# An antibody Fv against a DUF3848 protein from Roseburia inulinivorans

The surface covered by this Fv on its target, a DUF3848 domain-containing protein from Roseburia inulinivorans, comprised a loop rich in charged residues, its flanking helical turns, and a neighboring helix with exposed nonpolar side chains. All structures and binding outcomes here came from computer modelling, with nothing measured.

Target: MVELYEKIKDCCELELTRRDHQLVKNVKQLIPDIMEFTNMILEPSNFDCDTDMYDTLKAHHMGIIQDLMDGMDNQDEVLVMDSLYGGLLEFISLFLEESE

Starting Fv: VH: QVQLVESGGGVVQPGRSLRLSCAASGFTISDYGMHWVRQAPGKGLEWVALITSIDDDQYYSDSVKGRFTISRDNSKNTLYLQLKSLRPDDTAVYYCVGTKYDDEGGVEDHWGQGTLVTVSS VL: DIQMTQSPSSLSASIGDRVTITCRASRHVYAGVNWYQHKPGRAPKLLIYEASKLHAGVPSRFSGSGSGTDFTFTISSLQPEDFATYYCQQDVYGPHAFGGGTKVDIK

In silico complex, binder last:
């Protein structure tokens, strides 16, 4: 989980630093890891919360994934960046406890 | 010394074609994002096209997409812009630009002096 | 494509004045806005990159700020050599985009 967070963050920040316009190509290599995380989210038994809370988390995550896949399919760097750097990182951070 | 020198500008009739060249010295263009930027008389700067340093991916403004082609020959350290189906509103000074951001957060930004393209009947 | 809306289109100022120019992106561009100075008969010159970073050799009276969609460029004390046209530009996403420019004239 922390590893995926850092991989996504580093991928997005590399593009913001270098401006090489390689975001879609670089994110393609992360898709297997993102789908593994998605499979974990789609399994209700991984969660100890009520059904309404789980349904909300699942719906939010799937909205982010839909935007990401649409961005990848259309080579839309804006949508890909917004889905990952603004969306998925924030979502994953919900599962990262404050470590002080 | 870093230098970019554009050539190939001139006066042409609408519908005709031109090829602009930009010879680079003092740096290797394959390491840079290479661009064309133009300025029509009395107008602002307009970004035209980009060829990336990695994979030579190409991006175009909507105003030129399908008509202009950016390319480069790394063995000659030279950037090109092929201008087809020229229109009067393509009249501008065309600048060759090389940009590179480094891992330490610095930037190199190199511009030529421009070459004039005039499209008139 | 991302649109960059720059304001004002022109202004008149005296030597020593503080000049402020704004730029708004149609989509979130993080800190990926550059500021250029352009004088007639010369190539554009990069002053500020990544919204706020001063390019090498550029005087400290030039500054920039902002992130996301709203960006500001400031000349703290206008000098005679600063009369020029200024452009914002986004280069995070291809296609790139320039603002419409702000002409700074002597009053």
């Amino acid at each position: 989980m922390v590893e995926l967070y850092e991989k996504i963050k580093d991928c997005c920040e590399l593009e913001l630093t270098r401006r090489d316009h390689q975001l879609v190509k670089n994110v393609k290599q992360l898709i297997p890891d993102i789908m593994e995380f998605t499979n974990m989210i789609l399994e209700p038994s991984n969660f100890d919360c009520d059904t309404d809370m789980y349904d909300t988390l699942k719906a939010h995550h799937m909205g982010i994934i839909q935007d990401l896949m649409d961005g990848m399919d259309n080579q839309d760097e804006v949508l890909v960046m917004d889905s990952l750097y603004g969306g998925l990182l924030e979502f994953i951070s919900l599962f990262l406890e404050e470590s002080e | 010394q870093v230098q970019l020198v554009e050539s190939g500008g001139g006066v042409v009739q609408p519908g005709r074609s031109l090829r602009l060249s930009c010879a680079a010295s003092g740096f290797t263009i394959s390491d840079y994002g290479m661009h064309w930027v133009r300025q029509a008389p009395g107008k602002g700067l307009e970004w035209v096209a980009l060829i990336t340093s990695i994979d030579d991916d190409q991006y175009y403004s909507d105003s030129v997409k399908g008509r202009f082609t950016i390319s480069r020959d790394n063995s000659k350290n030279t950037l090109y812009l092929q201008l087809k189906s020229l229109r009067p509103d393509d009249t501008a000074v065309y600048y060759c630009v090389g940009t590179k951001y480094d891992d330490e957060g610095g930037v190199e930004d190199h511009w030529g002096q421009g070459t004039l393209v005039t499209v008139s009947s | 494509d991302i649109q960059m809306t720059q304001s004002p289109s022109s202004l008149s100022a005296s030597i020593g004045d503080r000049v402020t120019i704004t730029c708004r992106a149609s989509r979130h561009v993080y800190a990926g806005v550059n500021w250029y100075q352009h004088k007639p008969g010369r190539a554009p010159k990069l002053l500020i990159y990544e919204a706020s970073k001063l390019h090498a050799g550029v005087p400290s009276r030039f500054s920039g700020s902002g992130s996301g969609t709203d960006f500001t460029f400031t000349i703290s004390s206008l000098q005679p050599e600063d009369f020029a046209t200024y452009y914002c530009q986004q280069d995070v996403y291809g296609p790139h985009a320039f603002g419409g420019g702000t002409k700074v004239d002597i009053k």

Numbering runs sequentially along each chain, without a standard antibody scheme. Fv residues are marked heavy or light, and each variant was compared with its parent, the best design up to then.

## The light chain against the target's helices

The first variant combined heavy T52→K, heavy Y59→S, light G32→E and light Y93→A. Heavy T52 and Y59 had rested on target H21, light G32 had grazed target R19, and light Y93 had covered target E77, V78 and M81. The predictions suggested that these edits might render the Fv less potent at binding. It docked differently, with light E32 pairing with target R18 and light A93 just reaching target D10. Removing two aromatic rings may have loosened the original pose.

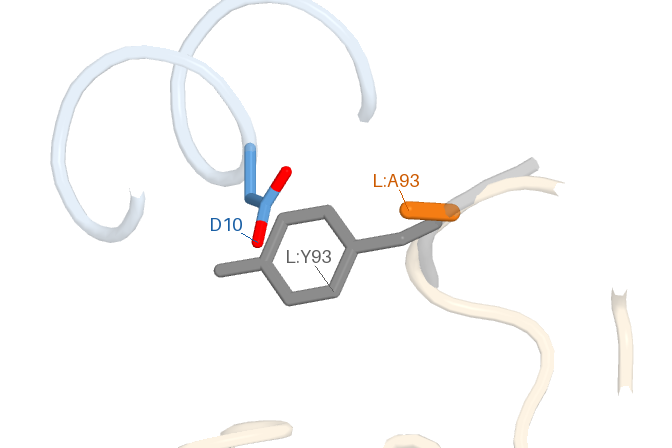
Light Y93→A near target D10, with the old binder laid onto the new pose, the old side chain gray, the new one orange and target residues blue. These views use one predicted model apiece and draw its polar contacts as dashes; the text follows the consensus of the predictions, so the two can differ.

Light Y93→M alone replaced the ring over target E77, V78 and M81. In silico, this edit raised the expected affinity, and the variant became the parent. Methionine kept target E77 and V78, while light R27 gained a salt bridge to target D76 and heavy T52 left target H21. A flexible side chain may have let the Fv settle differently.

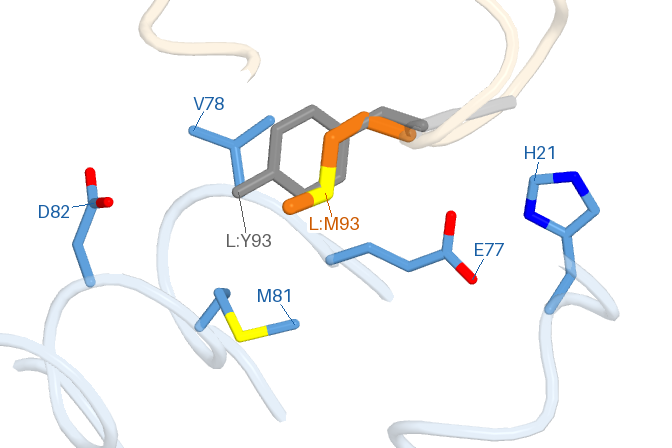
Light Y93→M with target H21, E77, V78, M81 and D82.

Light G32→K, N34→T, E50→A and V92→L were examined together. In the parent, all these positions lay at the fringe of target R19. Predicted binding was diminished. Light K32 hydrogen-bonded to the backbone of target E15, L16 and R18, and light L92 met target V78. However, heavy Y101 lost its hydrogen bond to target R19, and heavy D103 its salt bridge to target R18. Those losses may have outweighed the gains.

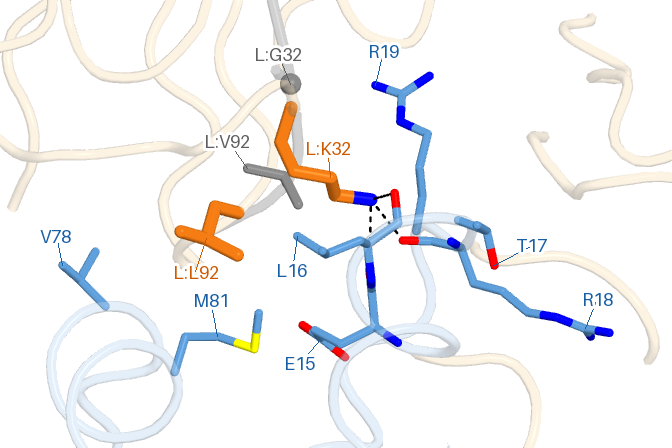
Light V92→L and G32→K with target E15 through R19, V78 and M81.

Light M93→F put a ring where methionine had lain against target E77 and V78. Its computed binding was judged worse than the parent's. Phenylalanine also reached target M81, so the wider contact left the decline unexplained.

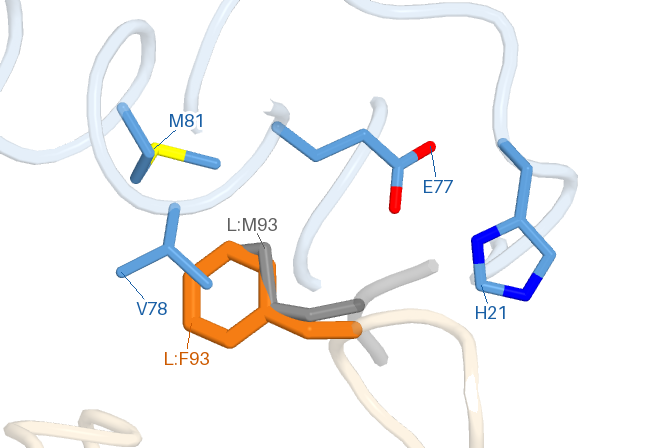
Light M93→F with target H21, E77, V78 and M81.

## Around target R18 and R19

Heavy D57→S and D102→P came with light G32→K and N34→G. Heavy D57 had paired with target K25, heavy D102 had brushed target T17, and both light residues had skirted target R19. The model suggested a much less potent binder and found no reliable pose. A lost charge pair, a constrained loop or a lysine near arginine could each have contributed.

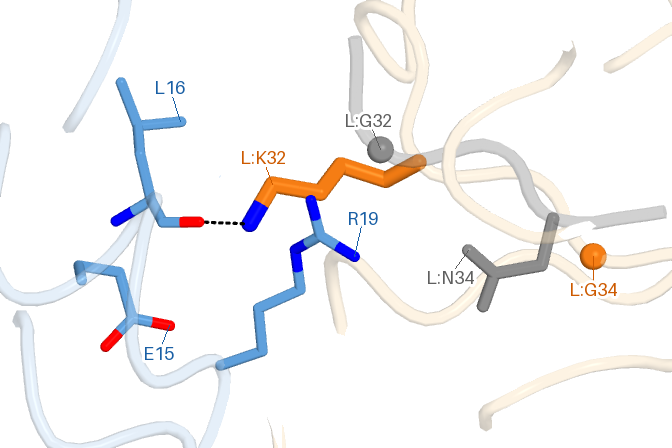
Light G32→K and N34→G with target E15, L16 and R19.

The next variant carried heavy D103→T and light Y30→D, G32→D and D91→N. Heavy D103 and light D91 had formed salt bridges with target R18 and R19, respectively. Light G32 had bordered target R19, while light Y30 had covered target L16 and M81 and hydrogen-bonded to target D82. In silico, expected affinity fell sharply, and the docking became uncertain. Neutralizing the arginines' partners while putting charge on a nonpolar patch was plausibly too costly.

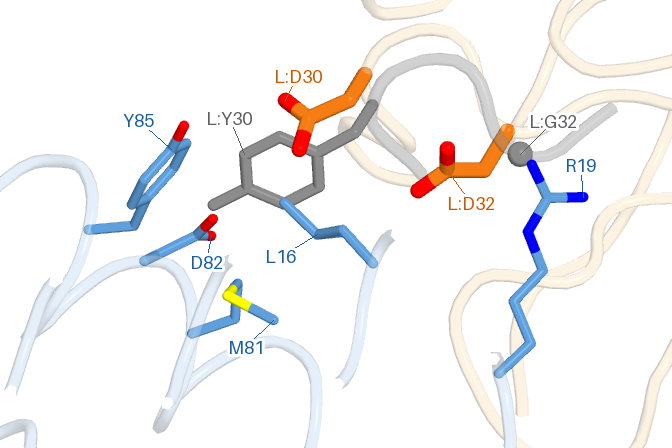
Light Y30→D and G32→D, laid onto the earlier pose, with target L16, R19, M81, D82 and Y85.

Light G32→W was examined alone, at the glycine grazing target R19. Predicted binding was greatly diminished, with no dependable pose. The indole probably lacked room, or the loop needed glycine's backbone freedom.

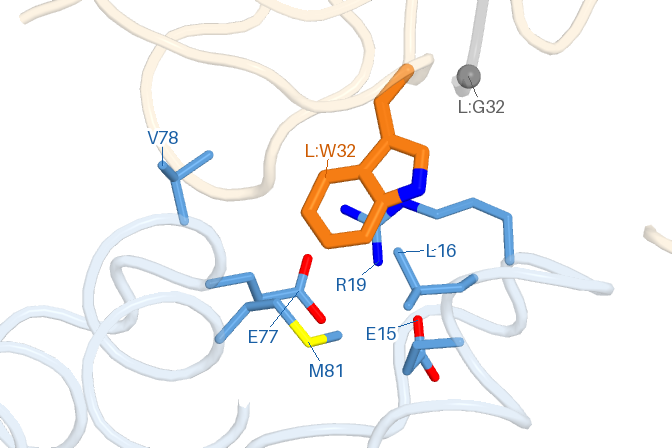
Light G32→W with target E15, L16, R19, E77, V78 and M81.

Light A31→K changed the adjacent residue, also marginal to target R19. Its modelled binding was judged about equivalent, and the parent was kept. The lysine remained peripheral, perhaps pointing toward solvent.

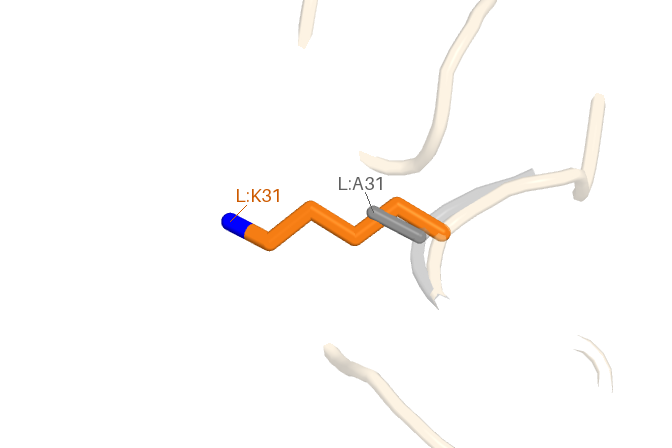
Light A31→K, with no target residue close enough to be drawn.

## Heavy CDR2 and the CDR3 loops

Heavy D55→Q exchanged an acid paired with target K25 for a neutral amide. The predictions indicated that this might make the Fv a less potent binder. Glutamine only skimmed target Q22 and K25, and although heavy D57 gained a hydrogen bond to target Q22, heavy Y101 lost its own to target R19. The missing charge pair was the likeliest cause.

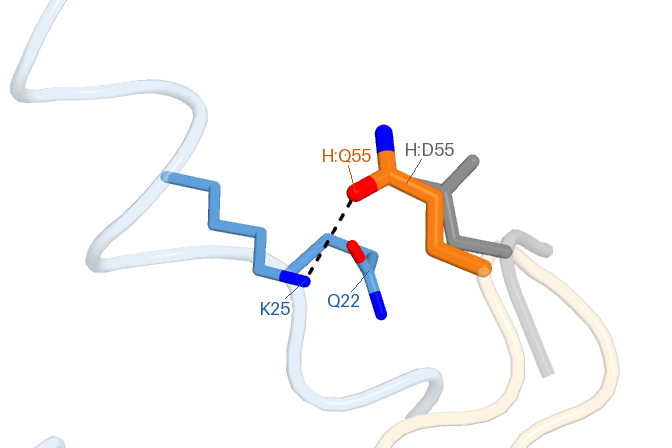
Heavy D55→Q with target Q22 and K25.

Heavy I54→R, Y59→N and Y101→N were joined by light N34→Y. The heavy residues had packed and hydrogen-bonded against target Q22, H21 and R19, respectively, with heavy Y101 also lying on target R18. Light N34 had scarcely met target R19. In silico, predicted affinity dropped steeply, and no credible pose emerged. Losing so much packing along the target loop may explain this.

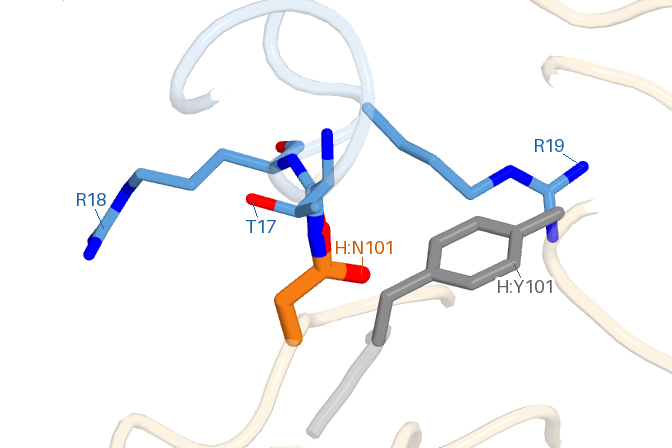
Heavy Y101→N with target T17, R18 and R19.

Heavy G106→I and E108→D were examined with light M93→F and G94→A. Neither heavy residue had made lasting contact. Light M93 had rested on target E77 and V78, and light G94 had made a backbone hydrogen bond to target E77. Predicted binding was enhanced, and this variant became the parent.

Light F93 added target M81, light A94 lost the hydrogen bond, and light R27 released target D76. The edited heavy residues stayed off the target, but heavy Y101 gained a backbone hydrogen bond to target R18. Since phenylalanine alone had fared worse, the accompanying edits apparently mattered, perhaps by reshaping the loops, though none was isolated.

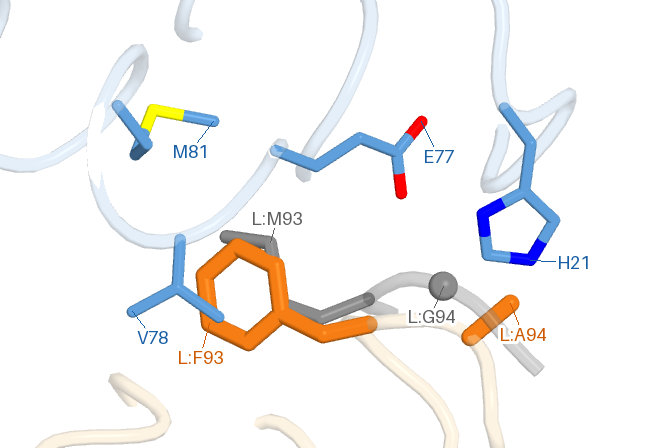
Light M93→F and G94→A with target H21, E77, V78 and M81.

Heavy S53→N, D55→E and D57→G were combined with light Y30→E. Heavy S53 had brushed target D20, both aspartates had paired with target K25, and light Y30 had spanned target L16, M81, D82 and Y85. Computed binding was judged far worse, and no pose was trustworthy. Glutamate probably suited that nonpolar and acidic patch poorly, while the hold on target K25 was also disturbed.

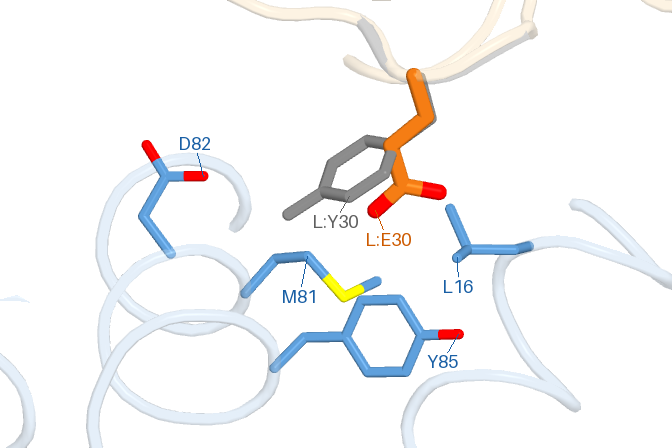
Light Y30→E, laid onto the earlier pose, with target L16, M81, D82 and Y85.

## The rim and the aromatic contacts

Light H96→S shortened a side chain hydrogen-bonded to target H21. The model suggested a roughly equally potent binder, and the parent stayed. Serine made no lasting contact, but a new backbone hydrogen bond from light A94 to target E77 may have compensated.

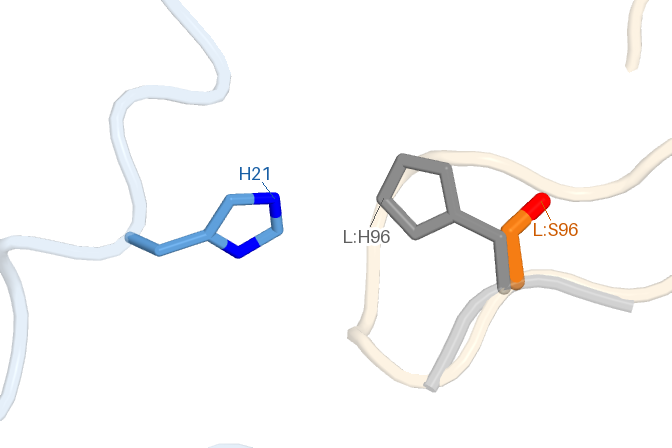
Light H96→S with target H21.

Light K53→R altered a residue with no persistent target contact. In silico, expected affinity hardly changed, and the edit was not kept. Arginine preserved the charge and likewise stayed off the target.

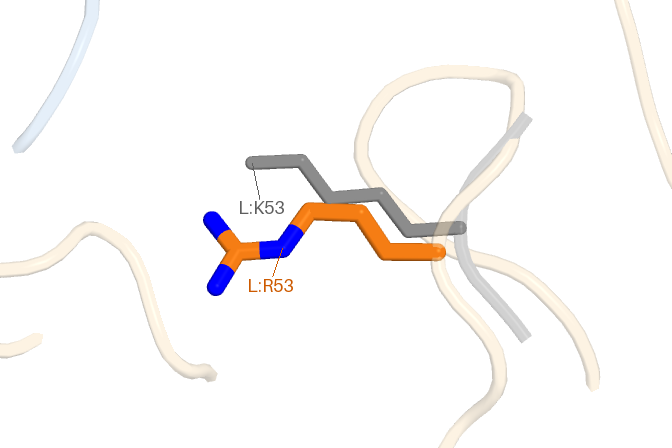
Light K53→R, with no target residue near enough to be drawn.

Heavy D57→E, Y59→W and E104→P were examined with light R27→F. Heavy D57 had paired with target K25 and heavy Y59 had rested on target H21, while heavy E104 and light R27 had only grazed target T17 and V78, respectively. Predicted binding was diminished. Heavy W59 spread across target H21, Q75 and E77, and light F27 covered target V78 and D82. But heavy E57 traded target K25 for Q75, and hydrogen bonds vanished between heavy Y101 and target R18 and between light Y30 and target D82. The added packing apparently did not repay these polar losses.

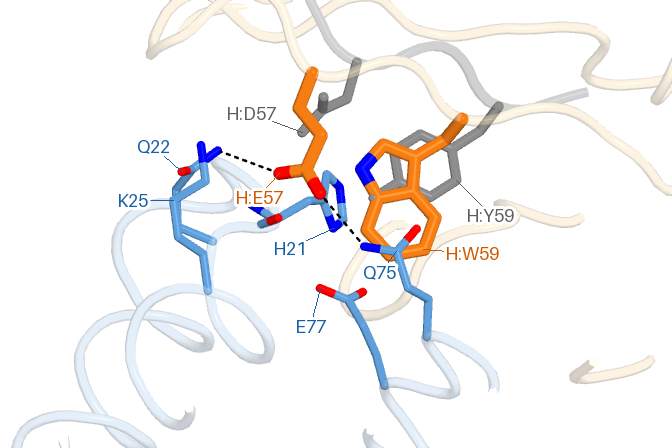
Heavy Y59→W and D57→E with target H21, Q22, K25, Q75 and E77.

Heavy D57→Y, Y101→W and D102→W came with light D91→E. Heavy D57 and light D91 had paired with target K25 and R19, respectively. Heavy Y101 had gripped target R18 and R19, and heavy D102 had skimmed target T17 and R18. Modelled binding was judged far worse, without a convincing pose. Crowding and the loss of acids near basic residues were both plausible causes.

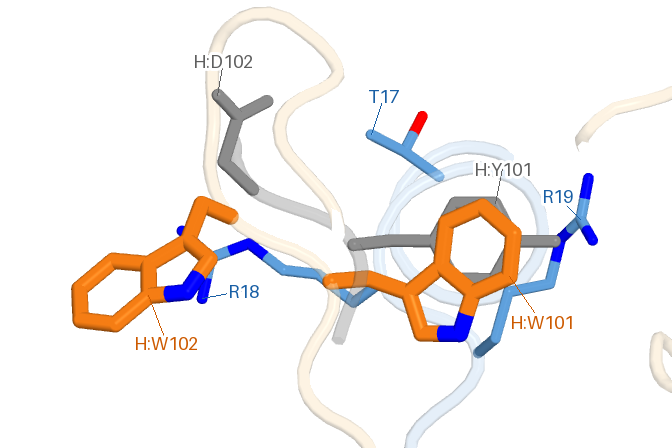
Heavy Y101→W and D102→W with target T17, R18 and R19.

## What the target surface favored

The best design differed from the start by heavy G106→I and E108→D and light Y93→F and G94→A. It was predicted to bind far better, with moderate confidence in its interface.

Final Fv: VH: QVQLVESGGGVVQPGRSLRLSCAASGFTISDYGMHWVRQAPGKGLEWVALITSIDDDQYYSDSVKGRFTISRDNSKNTLYLQLKSLRPDDTAVYYCVGTKYDDEGIVDDHWGQGTLVTVSS VL: DIQMTQSPSSLSASIGDRVTITCRASRHVYAGVNWYQHKPGRAPKLLIYEASKLHAGVPSRFSGSGSGTDFTFTISSLQPEDFATYYCQQDVFAPHAFGGGTKVDIK

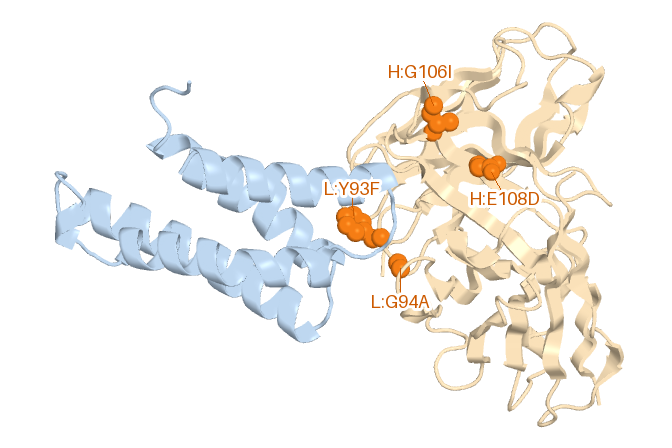
The final complex, with the target pale blue, the binder pale orange and side chains that differ from the start as orange spheres.

The predictions favored acids facing the target's basic residues: heavy D55 and D57 at K25, heavy D103 at R18, and light E50 and D91 at R19. They also favored tyrosines for packing, with heavy Y101 on the target's arginines, heavy Y59 beside heavy L50 and T52 on target H21, and light Y30 across target L16, M81 and Y85, its hydroxyl well suited to target D82. Heavy I54 covered target D20 and Q22. Much of this support came from combined edits, leaving individual contributions uncertain.

Over target E77, V78 and M81, the predictions favored a sizeable nonpolar residue at light 93, either methionine or, with its accompanying edits, phenylalanine. Light 31, 53 and 96 tolerated the substitutions tried. The modelling argued against bulk at light 32, neutralizing heavy D55, and combinations that put an acid at light 30 or gained packing at the expense of established salt bridges and hydrogen bonds.